The starting design is a 73-residue minibinder that lays two helices against its target, 2-dehydro-3-deoxy-6-phosphogalactonate aldolase from Eubacteriales.

Target sequence: MNAEIKQQILKYKIVSIVRGIQKDSLIPVMDALCRGGIRCVEITLNTPGALQMIQQAKETYGSRMLVGAGTVMDKPSAVNAVFAGADFILSPVLDLEVIEVCHSYSRVAVPGIMTPTEAQTAWKAGADIIKLFPAASLGTDYVRNLLGPMSELDIMAVGGISADNLTAFLENGVCCFGIGGELVNKKLAAAHDFESITHRARTFVELVQQ

Starting design: SMSPSERIDLRIYAALVALSEMNDELEDEDSEDVKELREAGKEAERTLAKAWVGYREGLEVLQRAYQAVESLR

Structure prediction before any mutation:
Amino acid sequence: MNAEIKQQILKYKIVSIVRGIQKDSLIPVMDALCRGGIRCVEITLNTPGALQMIQQAKETYGSRMLVGAGTVMDKPSAVNAVFAGADFILSPVLDLEVIEVCHSYSRVAVPGIMTPTEAQTAWKAGADIIKLFPAASLGTDYVRNLLGPMSELDIMAVGGISADNLTAFLENGVCCFGIGGELVNKKLAAAHDFESITHRARTFVELVQQ
Amino acid sequence: SMSPSERIDLRIYAALVALSEMNDELEDEDSEDVKELREAGKEAERTLAKAWVGYREGLEVLQRAYQAVESLR
């Protein structure tokens, strides 16, 4: 179950991080992303009504897209996200109880790490993918150094990823990306400019397919 | 439910997220008035991220040293 979800994330490579949008914008935003070729969306739990949004997203797009929960900070939040229908769970820090919840329900766990020690701990605990944030500020050399002794890690680069730097992270061993405002821009969403969101999505999808 | 260490890490994470969002807003500004602020914001984010990694690595070293001293008693 979670091995299939993991392989789909690694195949699609782009998780669109949707933070702080209004509930009535969710479906138009997901439609724009889907038309642009995005197949993975993460709804952050600090978004008002996030659990209802995850449920709605799964009901409407669950056959075409993976829907995840982000900013999952503890075990109760992980359980709530799983029961709302989340396929994958991102946490900002390494929390072993969140990983255990994900495995208990055959869902993908993506814990945040900063140090090689944390990365090894997460890997030994069975983390499916390792989130590195803020990736652009840490740089591609940091990724390469992390992977040197631990080449088996599947790294999701999050933070500061743009069309200008994505390819460099791929070349240095990153497996997938979490992309926020460069994709679902708050100004575009507020202006209902969903066509521009679709164009941005298409740009990122074309970059990872090269 | 969260340990004090986890709360501190989440506060630093939240600060980095807030800084990253501010830097995204500054990139959207099409004005020479904010050019220096955009550059300073990117530098602040890079500096804070690298300092955070160094802080975490230093705490891990200090914790190992403390445990080694306790094992000698």

On the binder's first helix, L10, Y13, L16 and V17 cover a largely nonpolar target surface formed by M73, P92, V93, F133 and P134, while E21 pairs with target R19. On the second, A49, W52 and V53 meet target M114, P134, L138 and Y142, and R56 pairs with target E118. All structures and outcomes here are computed, so every statement about binding is a prediction from a model, with no measurement behind it.

## Design 1

Substituting Y to A at position 13, E to Y at 45 and W to F at 52 gives a poorer predicted binder. Y13 lies against target P92 and F133 and hydrogen-bonds to K131, contacts that alanine is probably too short to keep. E45 bonds to target S137, and W52 touches M114. The variant cannot be placed reliably, so its new contacts are unknown.

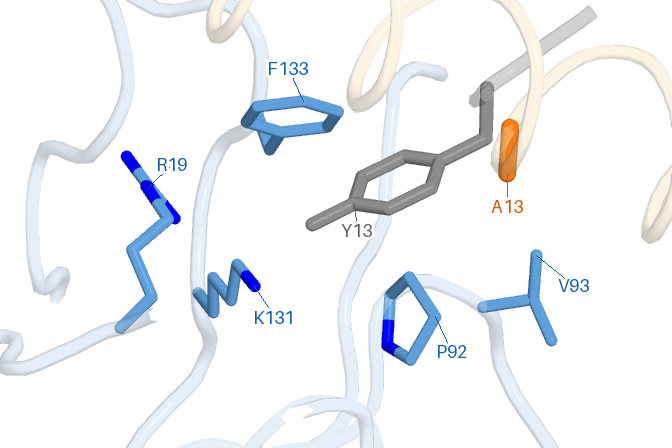
Y to A at binder position 13 beside target P92, K131 and F133, with the old side chain gray, the new one orange and target residues blue. Throughout, dashed lines are the polar contacts of just the one model drawn; some don't hold up in repeat predictions, and the text doesn't count them.

## Design 2

With Y to N at position 13 and E to R at both 21 and 45, the design is a poorer predicted binder, again without a dependable placement. Asparagine offers less nonpolar surface than tyrosine, and arginine at 21 would face target R19 with a like charge where glutamate forms a salt bridge. Either could contribute.

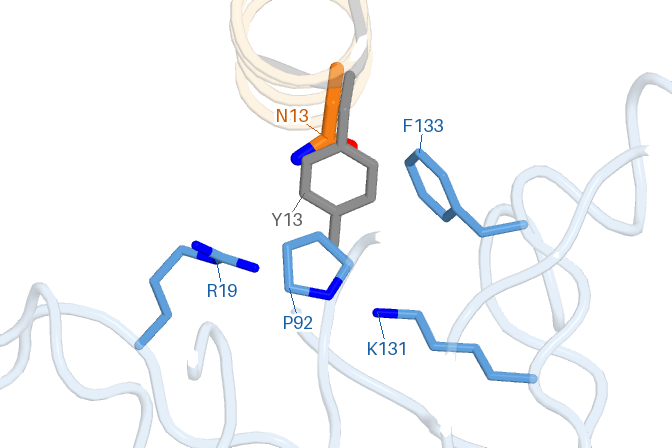
Y to N at position 13, overlaid on the earlier pose near target R19, P92, K131 and F133.

## Design 3

R to E at position 11, R to K at 46 and L to V at 59 make a better predicted binder, which becomes the incumbent. K46 rests against target S137 as arginine did, and positions 11 and 59 have no lasting target contact before or after. The gains lie elsewhere: binder V17 reaches target R19, E21 adds a salt bridge to K186, and R56 meets M114. The contacts do not reveal which substitution brings this about.

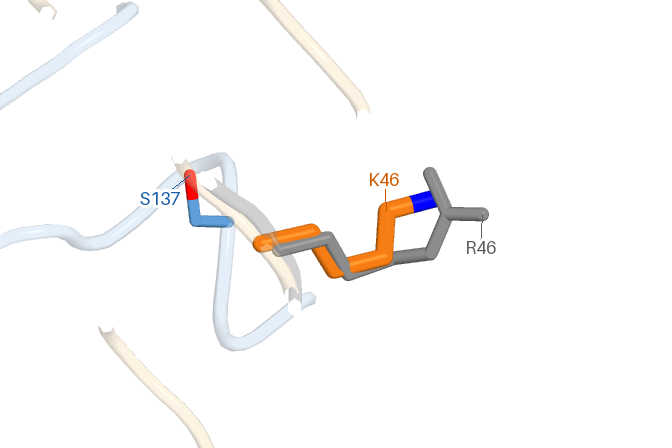
R to K at position 46 beside target S137.

## Design 4

A much poorer predicted binder results from D to S at position 24, A to M at 49 and E to Q at 60. No reliable arrangement emerges, even though two acids near target E182 and E118 are removed. A49 sits against target P134 and L138, where methionine may be too bulky, though its effect is not isolated.

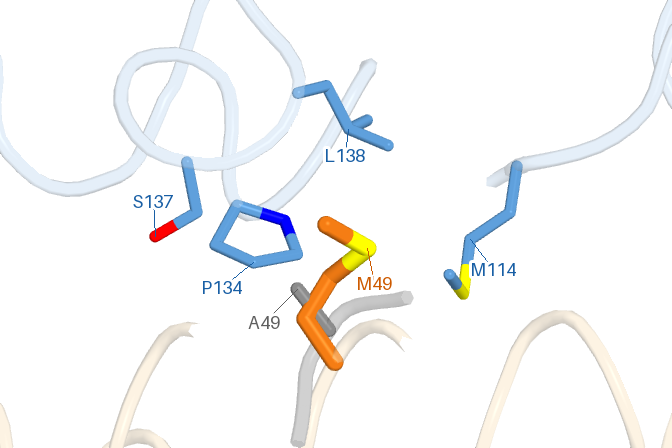
A to M at position 49 among target M114, P134, S137 and L138.

## Design 5

Changing L to F at position 10 and V to A at 17 yields a poorer predicted binder. Leucine touches target M73, P92 and V93, whereas phenylalanine keeps only M73. Alanine merely grazes R19 and F133, both of which valine contacts. The bonds from binder Y13 to K131 and from E21 to R19 also disappear, suggesting that the first helix is less well seated.

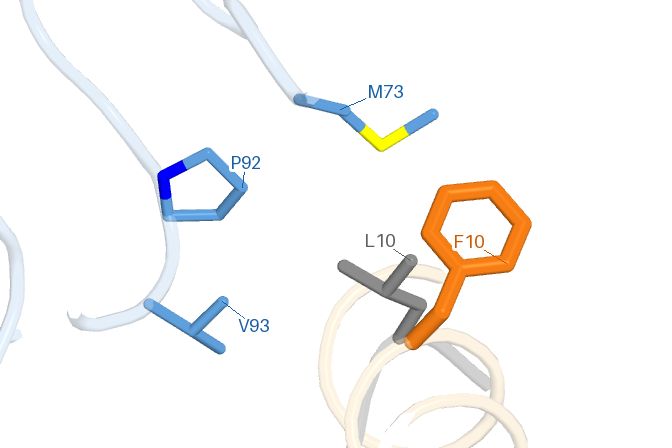
L to F at position 10 beside target M73, P92 and V93.

## Design 6

E to K at position 21, R to L at 56 and E to K at 60 produce a far poorer predicted binder whose placement is uncertain. Lysine at 21 reverses the charge that pairs with target R19 and K186, and leucine cannot replace the salt bridge from R56 to target E118. Any relief from removing the acid at 60, also near E118, appears insufficient.

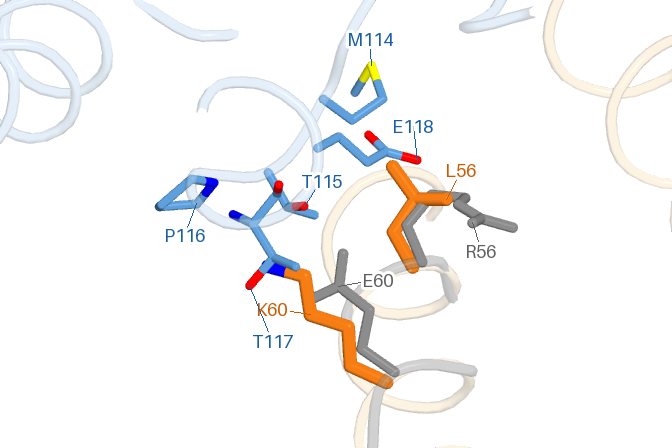
R to L at position 56 and E to K at 60, overlaid on the earlier pose near target M114, T115, T117 and E118.

## Design 7

The design carrying D to I at position 9, E to K at 25 and E to D at 45 is a much poorer predicted binder. In the incumbent, D9 touches target V93, E25 brushes K187 and E45 bonds to S137. Lysine near K187 could be repelled, but with no trustworthy model of the complex the cause remains open.

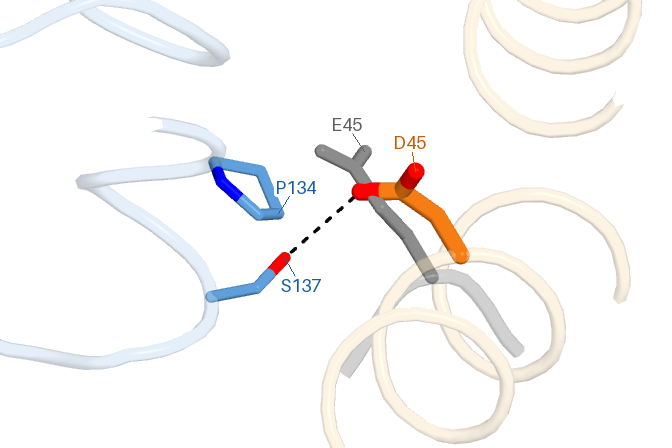
E to D at position 45 near target P134 and S137.

## Design 8

S to Y at position 20, W to D at 52 and V to W at 53 give a far poorer predicted binder that finds no dependable placement. Aspartate puts a charge where W52 covers target M114, while tryptophan may crowd the space V53 fills against M114 and Y142. Tyrosine adds bulk at a position with no regular target contact.

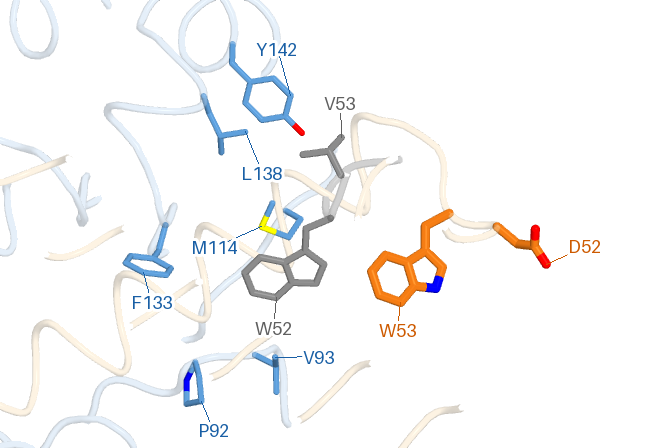
W to D at position 52 and V to W at 53, overlaid on the earlier pose near target M114, F133, L138 and Y142.

## Design 9

After E to Y at position 25, R to Y at 56 and E to L at 57, the design is a much poorer predicted binder, with its position on the target unresolved. E25 and E57 only skim target K187 and T115. Losing the salt bridge from R56 to E118 is a plausible cause, shared with design 6, although neither tests it alone.

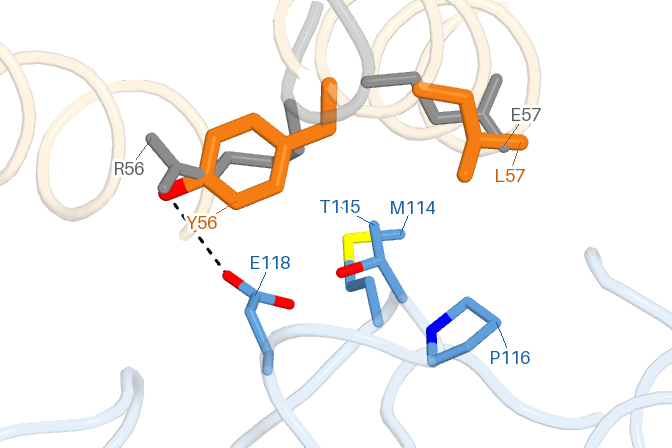
R to Y at position 56 and E to L at 57 near target M114, T115 and E118.

## Design 10

D to E at position 9, Y to R at 13 and W to F at 52 leave predicted binding about level, and the incumbent stays. The binder shifts, with R13 leaving the tyrosine's site to touch target M114 and pair with E118. F52 keeps M114, while E9 loses V93. Binder L10 gives up M73 and P92, L16 trades F133 for M114, and S20 and D28 gain F133 and K187. The new contacts seem to offset the losses.

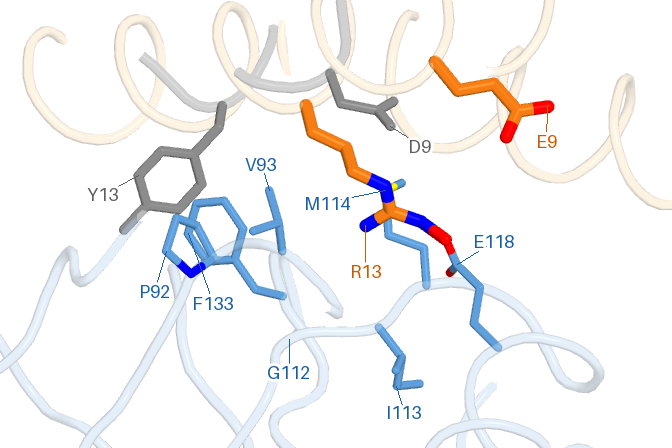
Y to R at position 13 and D to E at 9, with target P92, V93, M114, E118 and F133.

## Design 11

Y to W at position 13 with E to D at 60 makes a far poorer predicted binder, lacking a reliable fit. The larger ring may not suit the space beside target P92 and F133, and the shorter acid may miss the hydrogen bond to T115 while staying near E118. The two effects cannot be separated.

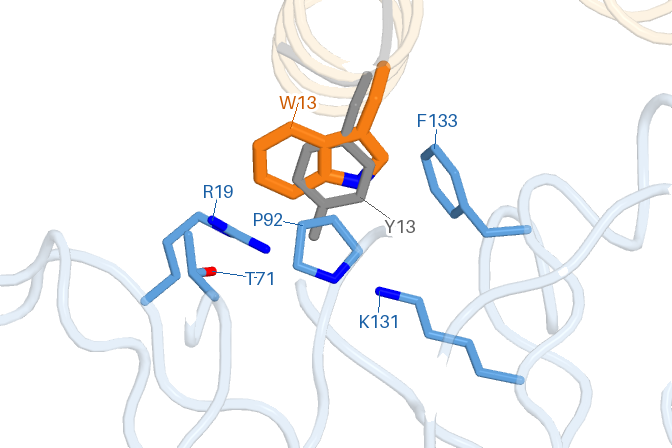
Y to W at position 13 near target P92, K131 and F133.

## Design 12

S to E at position 20 and E to D at 21 give a much better predicted binder, and both pass into the new incumbent. Where serine has no lasting contact, E20 lies against target G159 and hydrogen-bonds to the backbone of G160. Glycine leaves the backbone accessible, which probably suits a carboxylate. D21, though shorter, keeps both salt bridges to R19 and K186.

Binder E25 also gains a backbone hydrogen bond with target K187, and E27 a salt bridge to R200. These gains appear to outweigh the lost contacts of binder D28 with N185 and V53 with M114, and the lost hydrogen bond from E45 to S137.

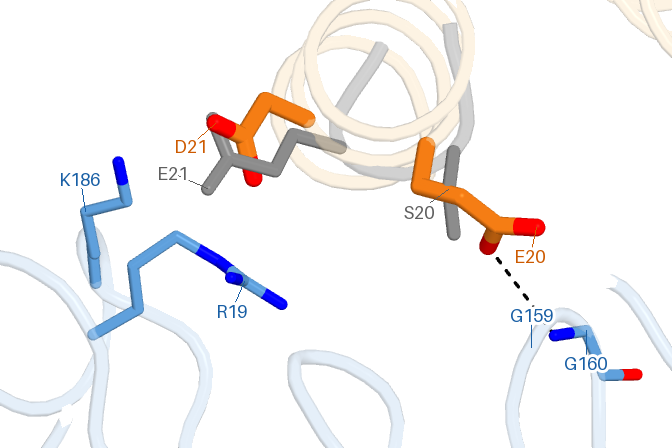
S to E at position 20 and E to D at 21, with target R19, G159, G160 and K186.

## Design 13

With Y to F at position 55 and E to N at 60, the design is a comparable predicted binder and is not carried forward. Neither ring at 55 engages the target steadily. N60 keeps the hydrogen bond to target T115 and the contact with T117 while removing the like charge near E118. Binder R56 fits closer against E118, but Y13 loses its bond to K131.

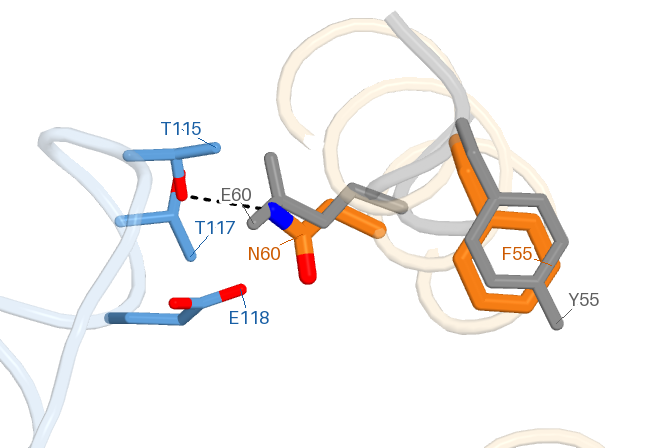
Y to F at position 55 and E to N at 60, with target T115, T117 and E118.

## Design 14

E to A at position 45, Y to F at 55 and Q to E at 63 yield a better predicted binder, which takes over as incumbent. A45 only grazes target S137, which glutamate rests against, and positions 55 and 63 stay clear of the interface. Binder W52 gains target P134, while Y13 loses its bond to K131 and V17 loses F133. These contacts do not clearly explain the improvement.

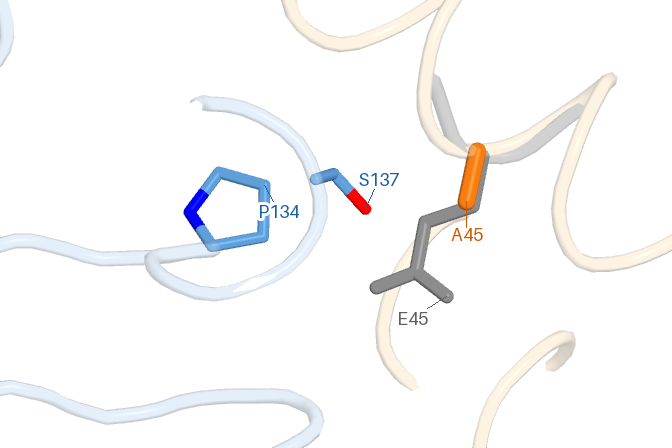
E to A at position 45 near target P134 and S137.

## Design 15

E to Q at position 6, L to I at 19 and E to A at 25 make an essentially equivalent predicted binder, so the incumbent stands. Positions 6 and 19 make no sustained target contact. A25 retains the backbone hydrogen bond with target K187, which evidently needs no glutamate side chain. Binder R56 gains T115, and E20 loses G159.

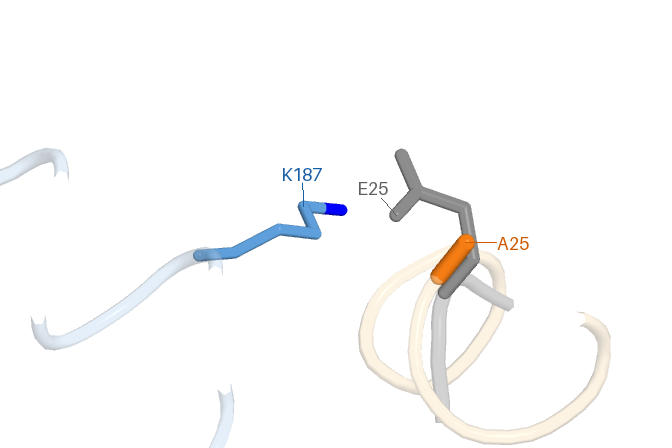
E to A at position 25 beside target K187.

## The resulting design

Design 14 is the best overall, a far better predicted binder than the start, with a confidently modelled interface. It combines the substitutions of designs 3, 12 and 14.

Final sequence: SMSPSERIDLEIYAALVALEDMNDELEDEDSEDVKELREAGKEAAKTLAKAWVGFREGVEVLERAYQAVESLR

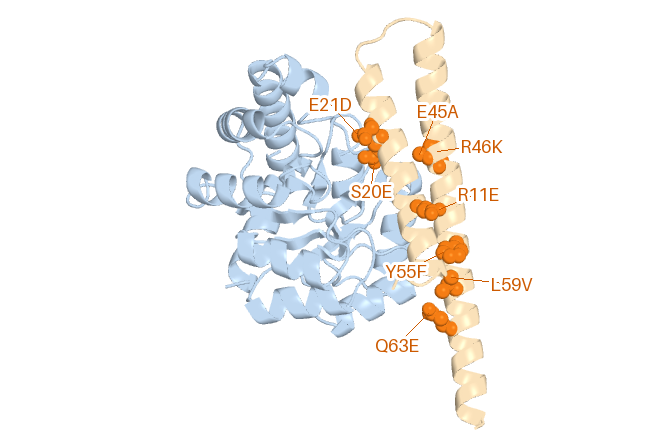
The final complex, with the target pale blue, the binder pale orange and side chains that differ from the start as orange spheres.

## What this target wants

The predictions favor a nonpolar core of well-matched side chains: binder L10 against target M73, P92 and V93, Y13 and L16 against F133, a small A49 against P134 and L138, an aromatic residue at 52 over M114, and V53 against Y142. The Y13 hydrogen bond to K131 appears dispensable, and arginine at 13 is tolerated in a design that sits differently.

Around that core they favor acids at binder positions 20, 21 and 27, meeting the target's G160 backbone, R19 and K186, and R200 respectively. Binder R56 supplies the partner for target E118, and glutamate or asparagine at 60 bonds to T115.

The choices to avoid are a positive charge at 21, an uncharged residue at 56, an acid at 52, extra bulk at 10, 49 or 53, and alanine at 17. At 13, alanine, asparagine and tryptophan all appear in poorer predicted binders. Because substitutions are tested in groups, each of these cautions is an inference.